# Reading a minibinder's interface with a cyclin-like domain

A tyrosine, part aromatic ring and part hydrogen-bonding hydroxyl, stands on a helix of the target, a cyclin-like domain-containing protein from the leotiomyceta fungi. The binding site spreads from there over neighboring helices and loops, and a 68-residue minibinder with three helices lies across it.

Target sequence: MAPISSAVGHLTNPLLTSQQLIQHRDYDSEDGQSIRYAQAQLTSVAGILLRLPQEVIAQAIVLLQRFLICTRPVDRENFSPRLQSAASIYLAAKSSATPVSPRSIVNVYGYLTSKASCLISLNPSGAPDQPDPTEYIVSEGTYEKERQRLFVCESTILAGLGFDTHVALPHGLALTYLQALGASTPTLCRRVFEHLNGGLLSPQWLYLTHQPNALAVAAIYLAAREIDVKLVEVNWWEVFDVDREDLGFLVLAFGSLENFAAVEREKWEGKALSLD

Starting binder: MDSDEFSFFSFASFLSALRQFSKEQLREILNFWEAFDDDDDEEPSEDFKTLLFLIRELLDDSSSDDDD

Predicted structure:
Amino acid sequence: MAPISSAVGHLTNPLLTSQQLIQHRDYDSEDGQSIRYAQAQLTSVAGILLRLPQEVIAQAIVLLQRFLICTRPVDRENFSPRLQSAASIYLAAKSSATPVSPRSIVNVYGYLTSKASCLISLNPSGAPDQPDPTEYIVSEGTYEKERQRLFVCESTILAGLGFDTHVALPHGLALTYLQALGASTPTLCRRVFEHLNGGLLSPQWLYLTHQPNALAVAAIYLAAREIDVKLVEVNWWEVFDVDREDLGFLVLAFGSLENFAAVEREKWEGKALSLD
Amino acid sequence: MDSDEFSFFSFASFLSALRQFSKEQLREILNFWEAFDDDDDEEPSEDFKTLLFLIRELLDDSSSDDDD
């Protein structure tokens, strides 16, 4: 199966087939959606602590999701969800010329998965009032062991991706479309980005099943409706090559993210969801 | 090389992501960065300077001076 790596391909992504989605559903665990959501949140917050640009963080999340859907659980059972997240960040950082040391990654992930951090919504209670992050620096021996695990996991992810780390993101298109629609106000732009970023965290595979133009248009449609902004063109989404069926699905999917997050908080309140 | 489009994406996306955090979470992020501030004397990237500026503005805006 030949990859599509033309100049036009930089604006598009490989998409999942129906067979891949069905196969994943047959392999998925009972808590699989919760784990994927927690992994995406962990990846996002880790990237922020590592001072990575948001586009690198988004790339890491998409690469992780592609790896998860394209591999069987038995072929990745030696790598915890936490390690998969760390390796995806390391891979994306290297692919984008924003180098991050393995030591920084090990330290950030050790801190974030400890009881000291309140940045991950699935952390159990018991966090200290004034955590000292330097208390979570691992010993040199532990670091060497964790570094080797990180490198093996990164190599496995890269091989599972067929060595293709290209990710087209919808955020730039969304800004371009808002400008073309005469609607690039700060309030609307911010809400559009909130939907697009929420979609990265969603376990519904939205970035793997729809191209960036459709994601951007759906986020704009939903945000404009929420803020009561009238867009001038009738059926304006057709101008950006998005049909009504994809639009309708994605608008519902984006609109459901806050409820999903609330259900997850309630489901895991007072419980431990392990990413180890 | 240096692209205004990439800088705008980082700024808008950072602001969107940061608004999802509570004040305590924003302070935790700052505390983490300060604790791992090393002595290498490397200049922070423009993206990090922007992120730091946005966090400080969000903490100051949340201090509400309207009633004072």

Every structure and every effect on binding here is a computer prediction, not a measurement. Each step mutates the binder and is compared with the running best, which at first is the starting design.

## Step 1: F14L/E28T

Q: What happens with leucine at position 14 in helix 1 and threonine at 28 in helix 2?

A: Predicted affinity is lower, so the starting design stays. Binder Glu28 hydrogen-bonds to the target's Tyr111, Ser117 and Cys118 backbone. Threonine remains in contact there but makes none of these bonds, probably because it is too short. Binder Leu14 keeps target Gln54 and loses Pro53, so either mutation could be responsible.

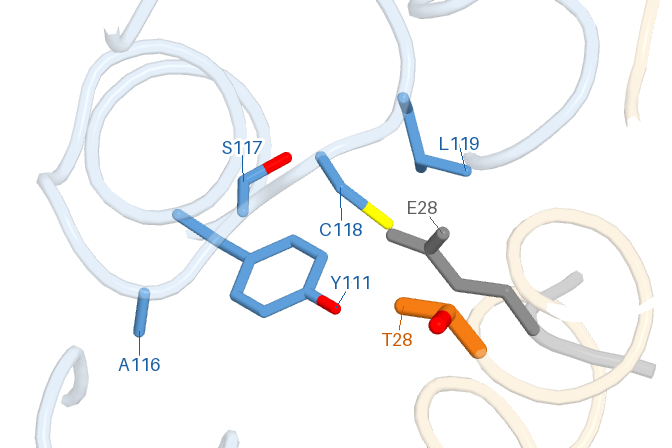
E28T beside target Tyr111, Ser117, Cys118 and Leu119, with the old side chain gray, the new one orange and target residues blue. Throughout, dashed lines are the polar contacts of just the one model drawn; only those that persist from model to model count as bonds in the text.

## Step 2: F14Q/N31V

Q: How does the binder fare with a polar residue at 14 and a nonpolar one at 31?

A: It ranks about the same, and neither mutation is kept. Binder Gln14 only grazes target Gln54, where phenylalanine rests against both Pro53 and Gln54. In helix 2, Val31 trades asparagine's hydrogen bond to the target's Pro131 backbone for contact with Pro133. Neither original interaction looks essential.

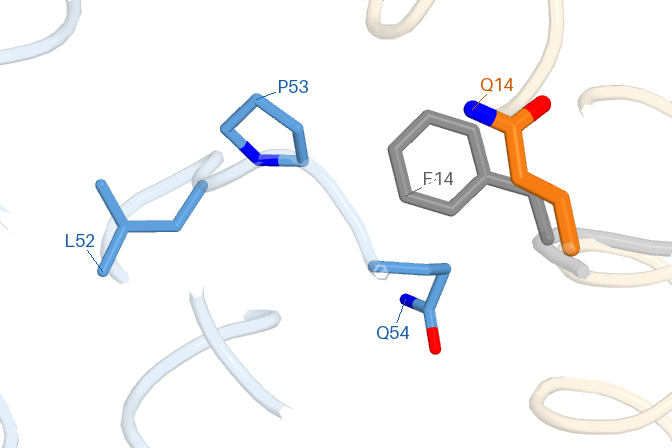
F14Q near target Leu52, Pro53 and Gln54.

## Step 3: E28M/A35S

Q: What follows from methionine at 28 and serine at 35, both in helix 2?

A: The design ranks worse and is set aside. Binder Met28 reaches the target loop around Ser117, and even Pro131, but loses Tyr111 and glutamate's hydrogen bonds. Binder Ser35 touches target Pro133 just as alanine does, making position 28 the likelier cause.

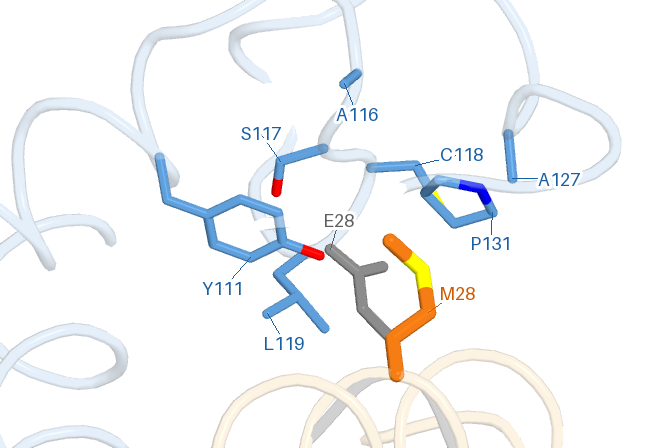
E28M among target Tyr111, Ser117, Cys118, Leu119 and Pro131.

## Step 4: F9Q/E28L

Q: What is the effect of glutamine at 9 in helix 1 together with leucine at 28?

A: The pair lowers predicted affinity and is dropped. Binder Phe9 nestles against the target's Glu55, Leu169, His171 and Phe193, whereas polar glutamine only skims that region. Binder Leu28 meets target Leu119 and Pro131, but its side chain cannot hydrogen-bond. Both losses may contribute.

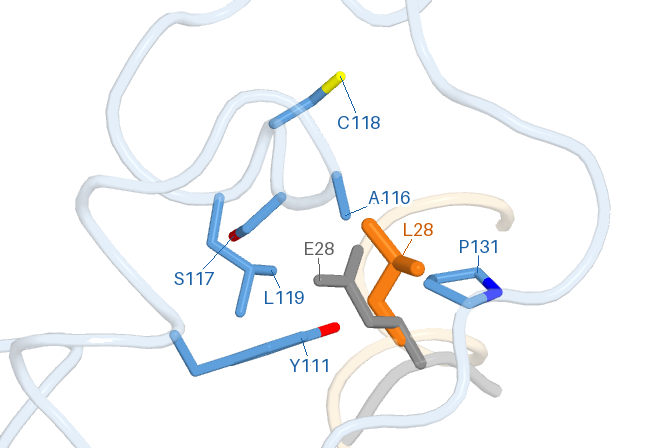
E28L with target Tyr111, Ser117, Leu119 and Pro131.

## Step 5: F6M/A12G

Q: How does helix 1 respond to methionine at 6 and glycine at 12?

A: Predicted affinity is essentially unchanged, and the running best stands. Without its methyl group, binder position 12 all but loses target Phe193. However, the binder's Phe8 picks up that ring, and its Met6 makes firmer contact with target Glu55. These shifts may cancel.

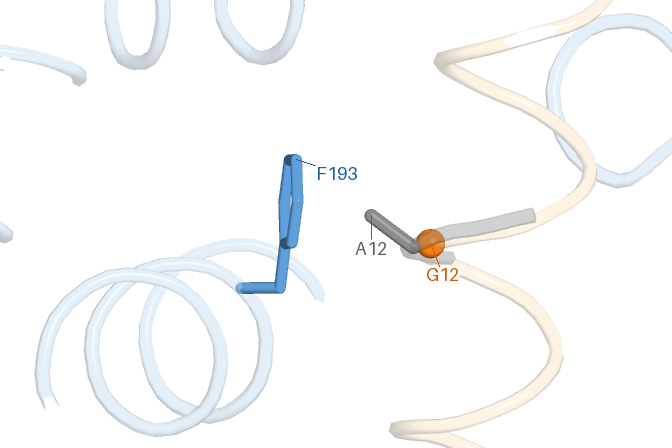
A12G next to target Phe193.

## Step 6: S16M/E28I

Q: Where do methionine at 16 in helix 1 and isoleucine at 28 leave the design?

A: It ranks far worse and is discarded. No reliable bound arrangement emerges, so there are no new contacts to interpret. Isoleucine cannot supply the hydrogen bonds of binder Glu28, and methionine might crowd the spot where binder Ser16 brushes target Arg190, Phe193, Glu194 and Asn197. Both explanations are conjecture.

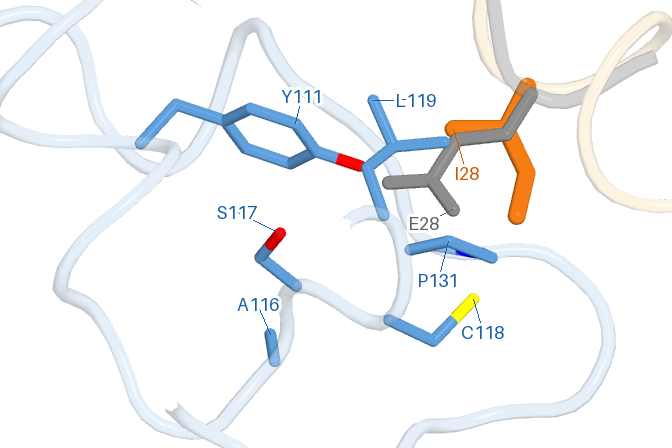
E28I and the region of target Tyr111, Ser117, Cys118 and Leu119.

## Step 7: F32Y/L54V

Q: What comes of adding a hydroxyl at 32 in helix 2 and shortening residue 54 in helix 3?

A: The ranking holds level, so the pair is not adopted. Like phenylalanine, binder Tyr32 sits among the target's Leu49, Val108, Tyr111 and Pro133, and its hydroxyl gains no hydrogen bond to them. Binder position 54 has no lasting target contact with either side chain.

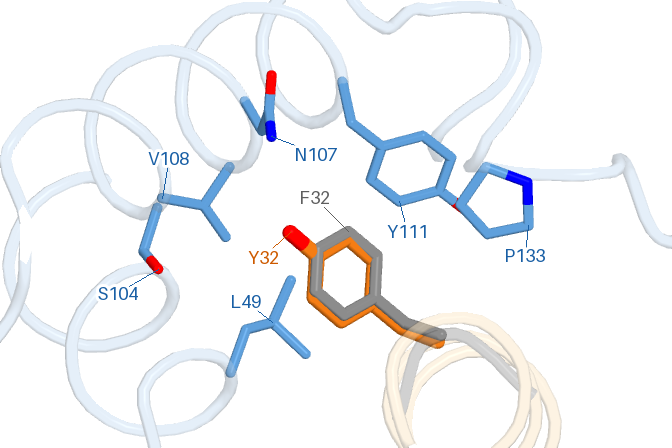
F32Y among target Leu49, Val108, Tyr111 and Pro133.

## Step 8: A12L/F14Y

Q: What do leucine at 12 and tyrosine at 14 do for helix 1?

A: Predicted affinity is higher, and this becomes the running best. Binder Ala12 touches only target Phe193, while leucine also reaches Cys189 and Arg190, plausibly burying more nonpolar surface. Binder Tyr14 stays against target Gln54 and hydrogen-bonds to the Leu52 backbone. The binder's Asp47 also gains contact with target Pro53. The two mutations arrive together, so neither can be credited alone.

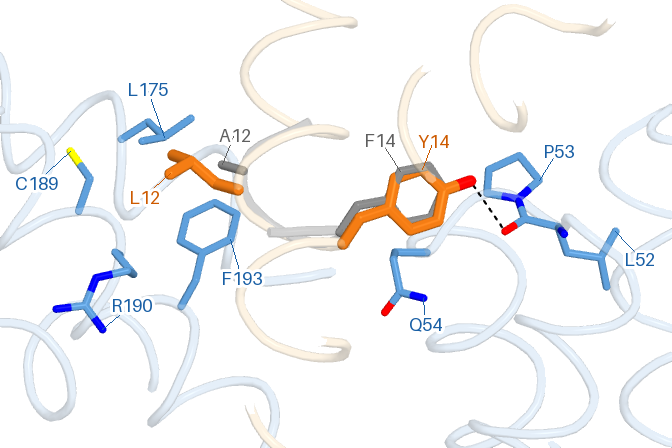
F14Y and A12L with target Leu52, Pro53, Gln54, Cys189, Arg190 and Phe193.

## Step 9: L18Y/F36L

Q: How does tyrosine at 18 in helix 1 combine with leucine at 36 in helix 2?

A: The combination ranks worse than the running best and is not kept. Binder Leu36 retains target Pro133 and Thr134 but loses phenylalanine's contact with Ile137. Binder Leu18 has no stable target contact, whereas tyrosine reaches Ile48. Elsewhere, binder Ile29 gains target Ile48, while binder Phe21 and Asp47 lose target Leu119 and Pro53, respectively. The bulky new ring may be disturbing the fit.

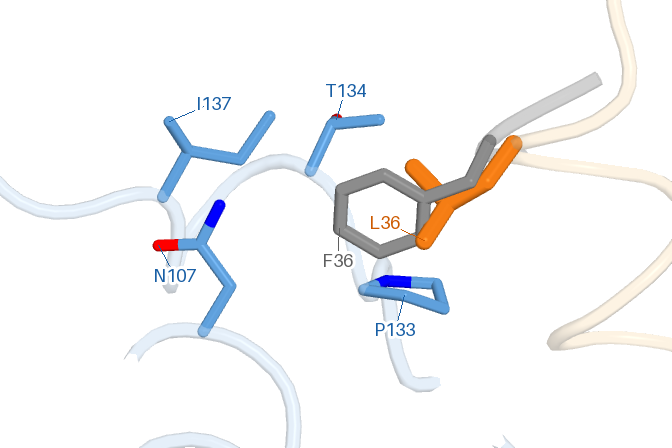
F36L beside target Pro133, Thr134 and Ile137.

## Step 10: A17V/L51Q

Q: What results from valine at 17 in helix 1 and glutamine at 51 in helix 3?

A: The design ranks better, and both mutations carry forward in a new running best. Binder Val17 settles against target Gln54, which alanine only brushes, while position 51 stays at the fringe near target Ile48. Binder Ile29 gains target Ile48, and binder Trp33 adds hydrogen bonds to the Ile48 backbone and, through its own backbone, to target Arg51. Binder Ser13, Phe21 and Asp47 each give up some contact. A subtle reseating may explain the gain, but neither mutation is isolated.

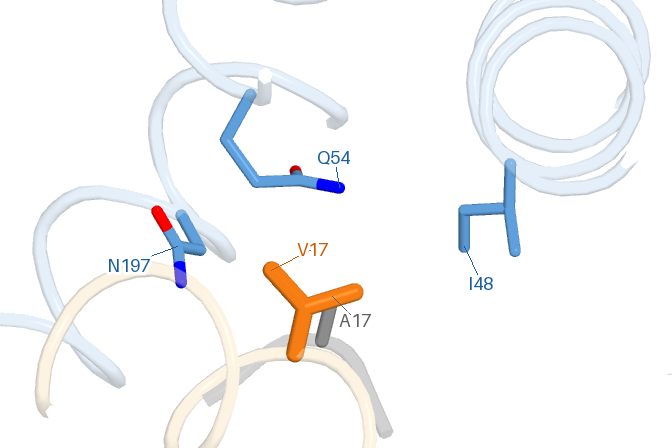
A17V near target Ile48, Gln54 and Asn197.

## Step 11: F36A/D61E

Q: What happens when residue 36 is cut to alanine and loop residue 61 is lengthened?

A: There is no clear change in predicted affinity, and the pair is left behind. Binder Ala36 loses the target's Pro133, Thr134 and Ile137, and binder Asn31 loses its bond to the target's Pro131 backbone. Position 61 makes no lasting contact either way. The ring at 36 thus seems dispensable, which points suspicion in step 9 toward L18Y.

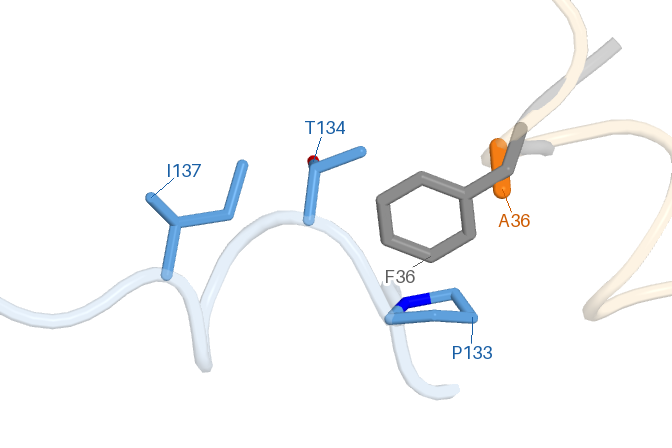
F36A opposite target Pro133, Thr134 and Ile137.

## Step 12: R19K/D47E

Q: How do two charge-preserving swaps, at 19 in helix 1 and 47 in helix 3, turn out?

A: They give lower predicted affinity, so the running best is retained. Binder Arg19 forms a salt bridge with target Glu194 and lies against Arg190 despite their like charges. Lysine, shorter and without the broad guanidinium group, scarcely reaches Glu194. Binder Glu47 and Ser13 gain contact with target Pro53 and Phe193, respectively, so the lost salt bridge is the likelier cause.

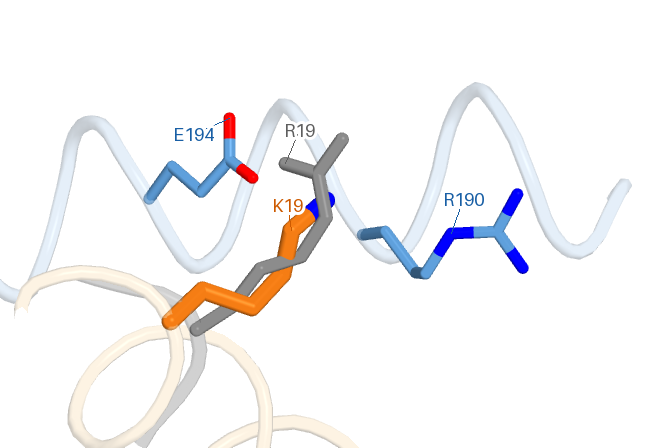
R19K near target Arg190 and Glu194.

## Step 13: Q20K/F36D

Q: What does a positive charge at 20 in helix 1 do alongside a negative one at 36?

A: The design ranks much as before and is not taken forward. Binder Lys20 swaps glutamine's hydrogen bond to target Glu194 for a salt bridge with Glu258, but approaches the positive Arg191. Binder Asp36 leaves the target's Pro133 patch to pair with Arg51, and binder Asn31 again loses its hydrogen bond. The new salt bridges may merely offset these costs.

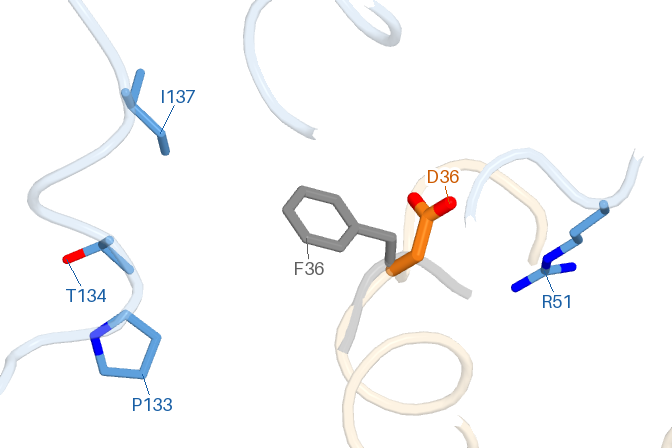
F36D with target Arg51, Pro133, Thr134 and Ile137.

## Step 14: F32H/F48Y

Q: What is the outcome with more polar rings at 32 in helix 2 and 48 in helix 3?

A: Predicted affinity stays about level, leaving the running best in place. The smaller binder His32 loses target Val108 but keeps Leu49, Tyr111 and Pro133. Binder Tyr48 leans on target Arg51 as phenylalanine does. Flat rings of differing polarity appear to serve at both positions.

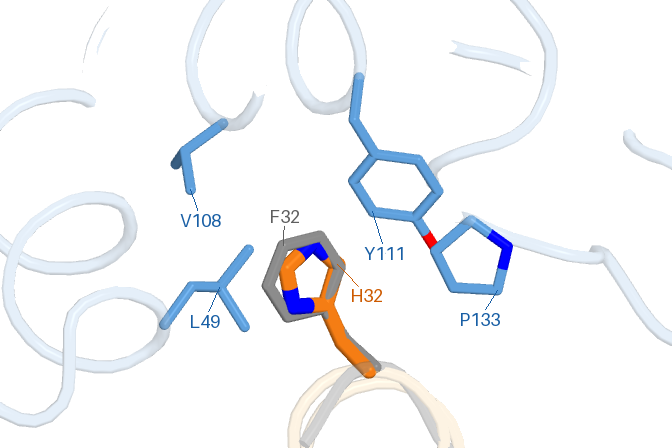
F32H among target Leu49, Val108, Tyr111 and Pro133.

## Step 15: F8Y/F9L

Q: How does helix 1 fare with tyrosine at 8 and leucine at 9?

A: The rank is comparable, and the mutations are not retained. Binder Tyr8 keeps target Leu175 but loses Pro186 and Cys189. Binder Leu9 holds target His171, Gly172 and Phe193 and gives up Leu175, which binder Leu12 picks up while releasing target Arg190. Neighboring nonpolar side chains seem able to cover for one another.

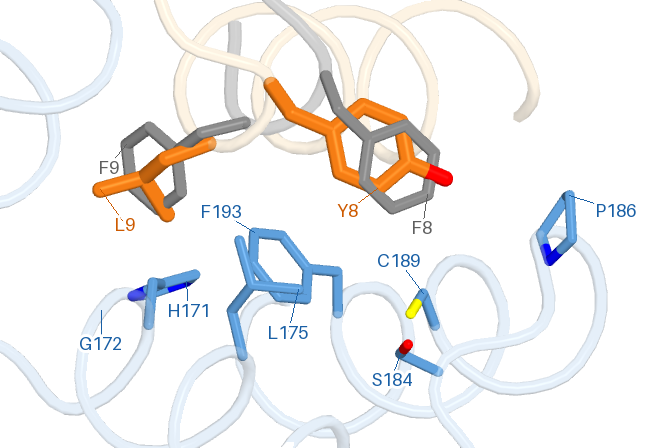
F9L and F8Y near target His171, Gly172, Leu175, Pro186, Cys189 and Phe193.

## The final design

The overall best comes from step 10 and carries A12L/F14Y/A17V/L51Q. It ranks far better than the start, and its interface is predicted with confidence.

Final binder: MDSDEFSFFSFLSYLSVLRQFSKEQLREILNFWEAFDDDDDEEPSEDFKTQLFLIRELLDDSSSDDDD

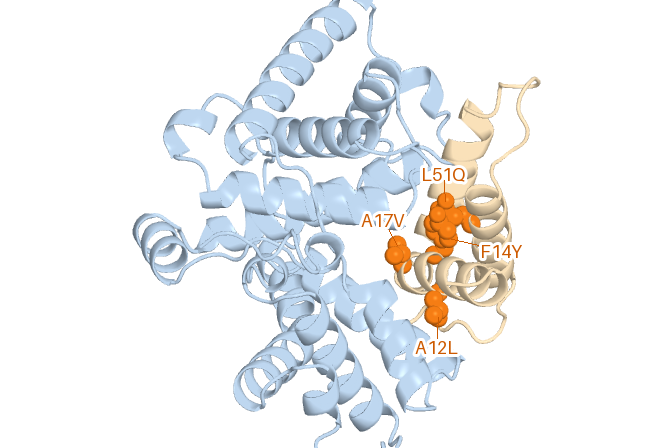
The final complex, with the target pale blue, the binder pale orange and side chains that differ from the start as orange spheres.

## What this target wants

Along helix 1, the predictions favor nonpolar side chains at binder positions 8, 9 and 12, covering the target surface around Leu175 and Phe193. Leucine at 12, tyrosine at 14 and valine at 17 all appear in better-ranked pairs, with the latter two meeting target Gln54. Tyrosine's bond to the target's Leu52 backbone is absent from the final model, so it is an uncertain explanation. Arginine at 19 appears preferable to lysine for reaching target Glu194.

In helix 2, they favor glutamate at 28, bonded to target Tyr111, Ser117 and the Cys118 backbone. Every design replacing it ranks worse, although each also carries another mutation. Binder Phe21, Ile29 and Trp33 cover the patch around target Ile48 and Leu49, but are never varied. Position 32 accepts several aromatic rings, while 31 and 36 look permissive.

The predictions argue against threonine or nonpolar residues at 28 and, more tentatively, against lysine at 19, tyrosine at 18, methionine at 16 and glutamine at 9.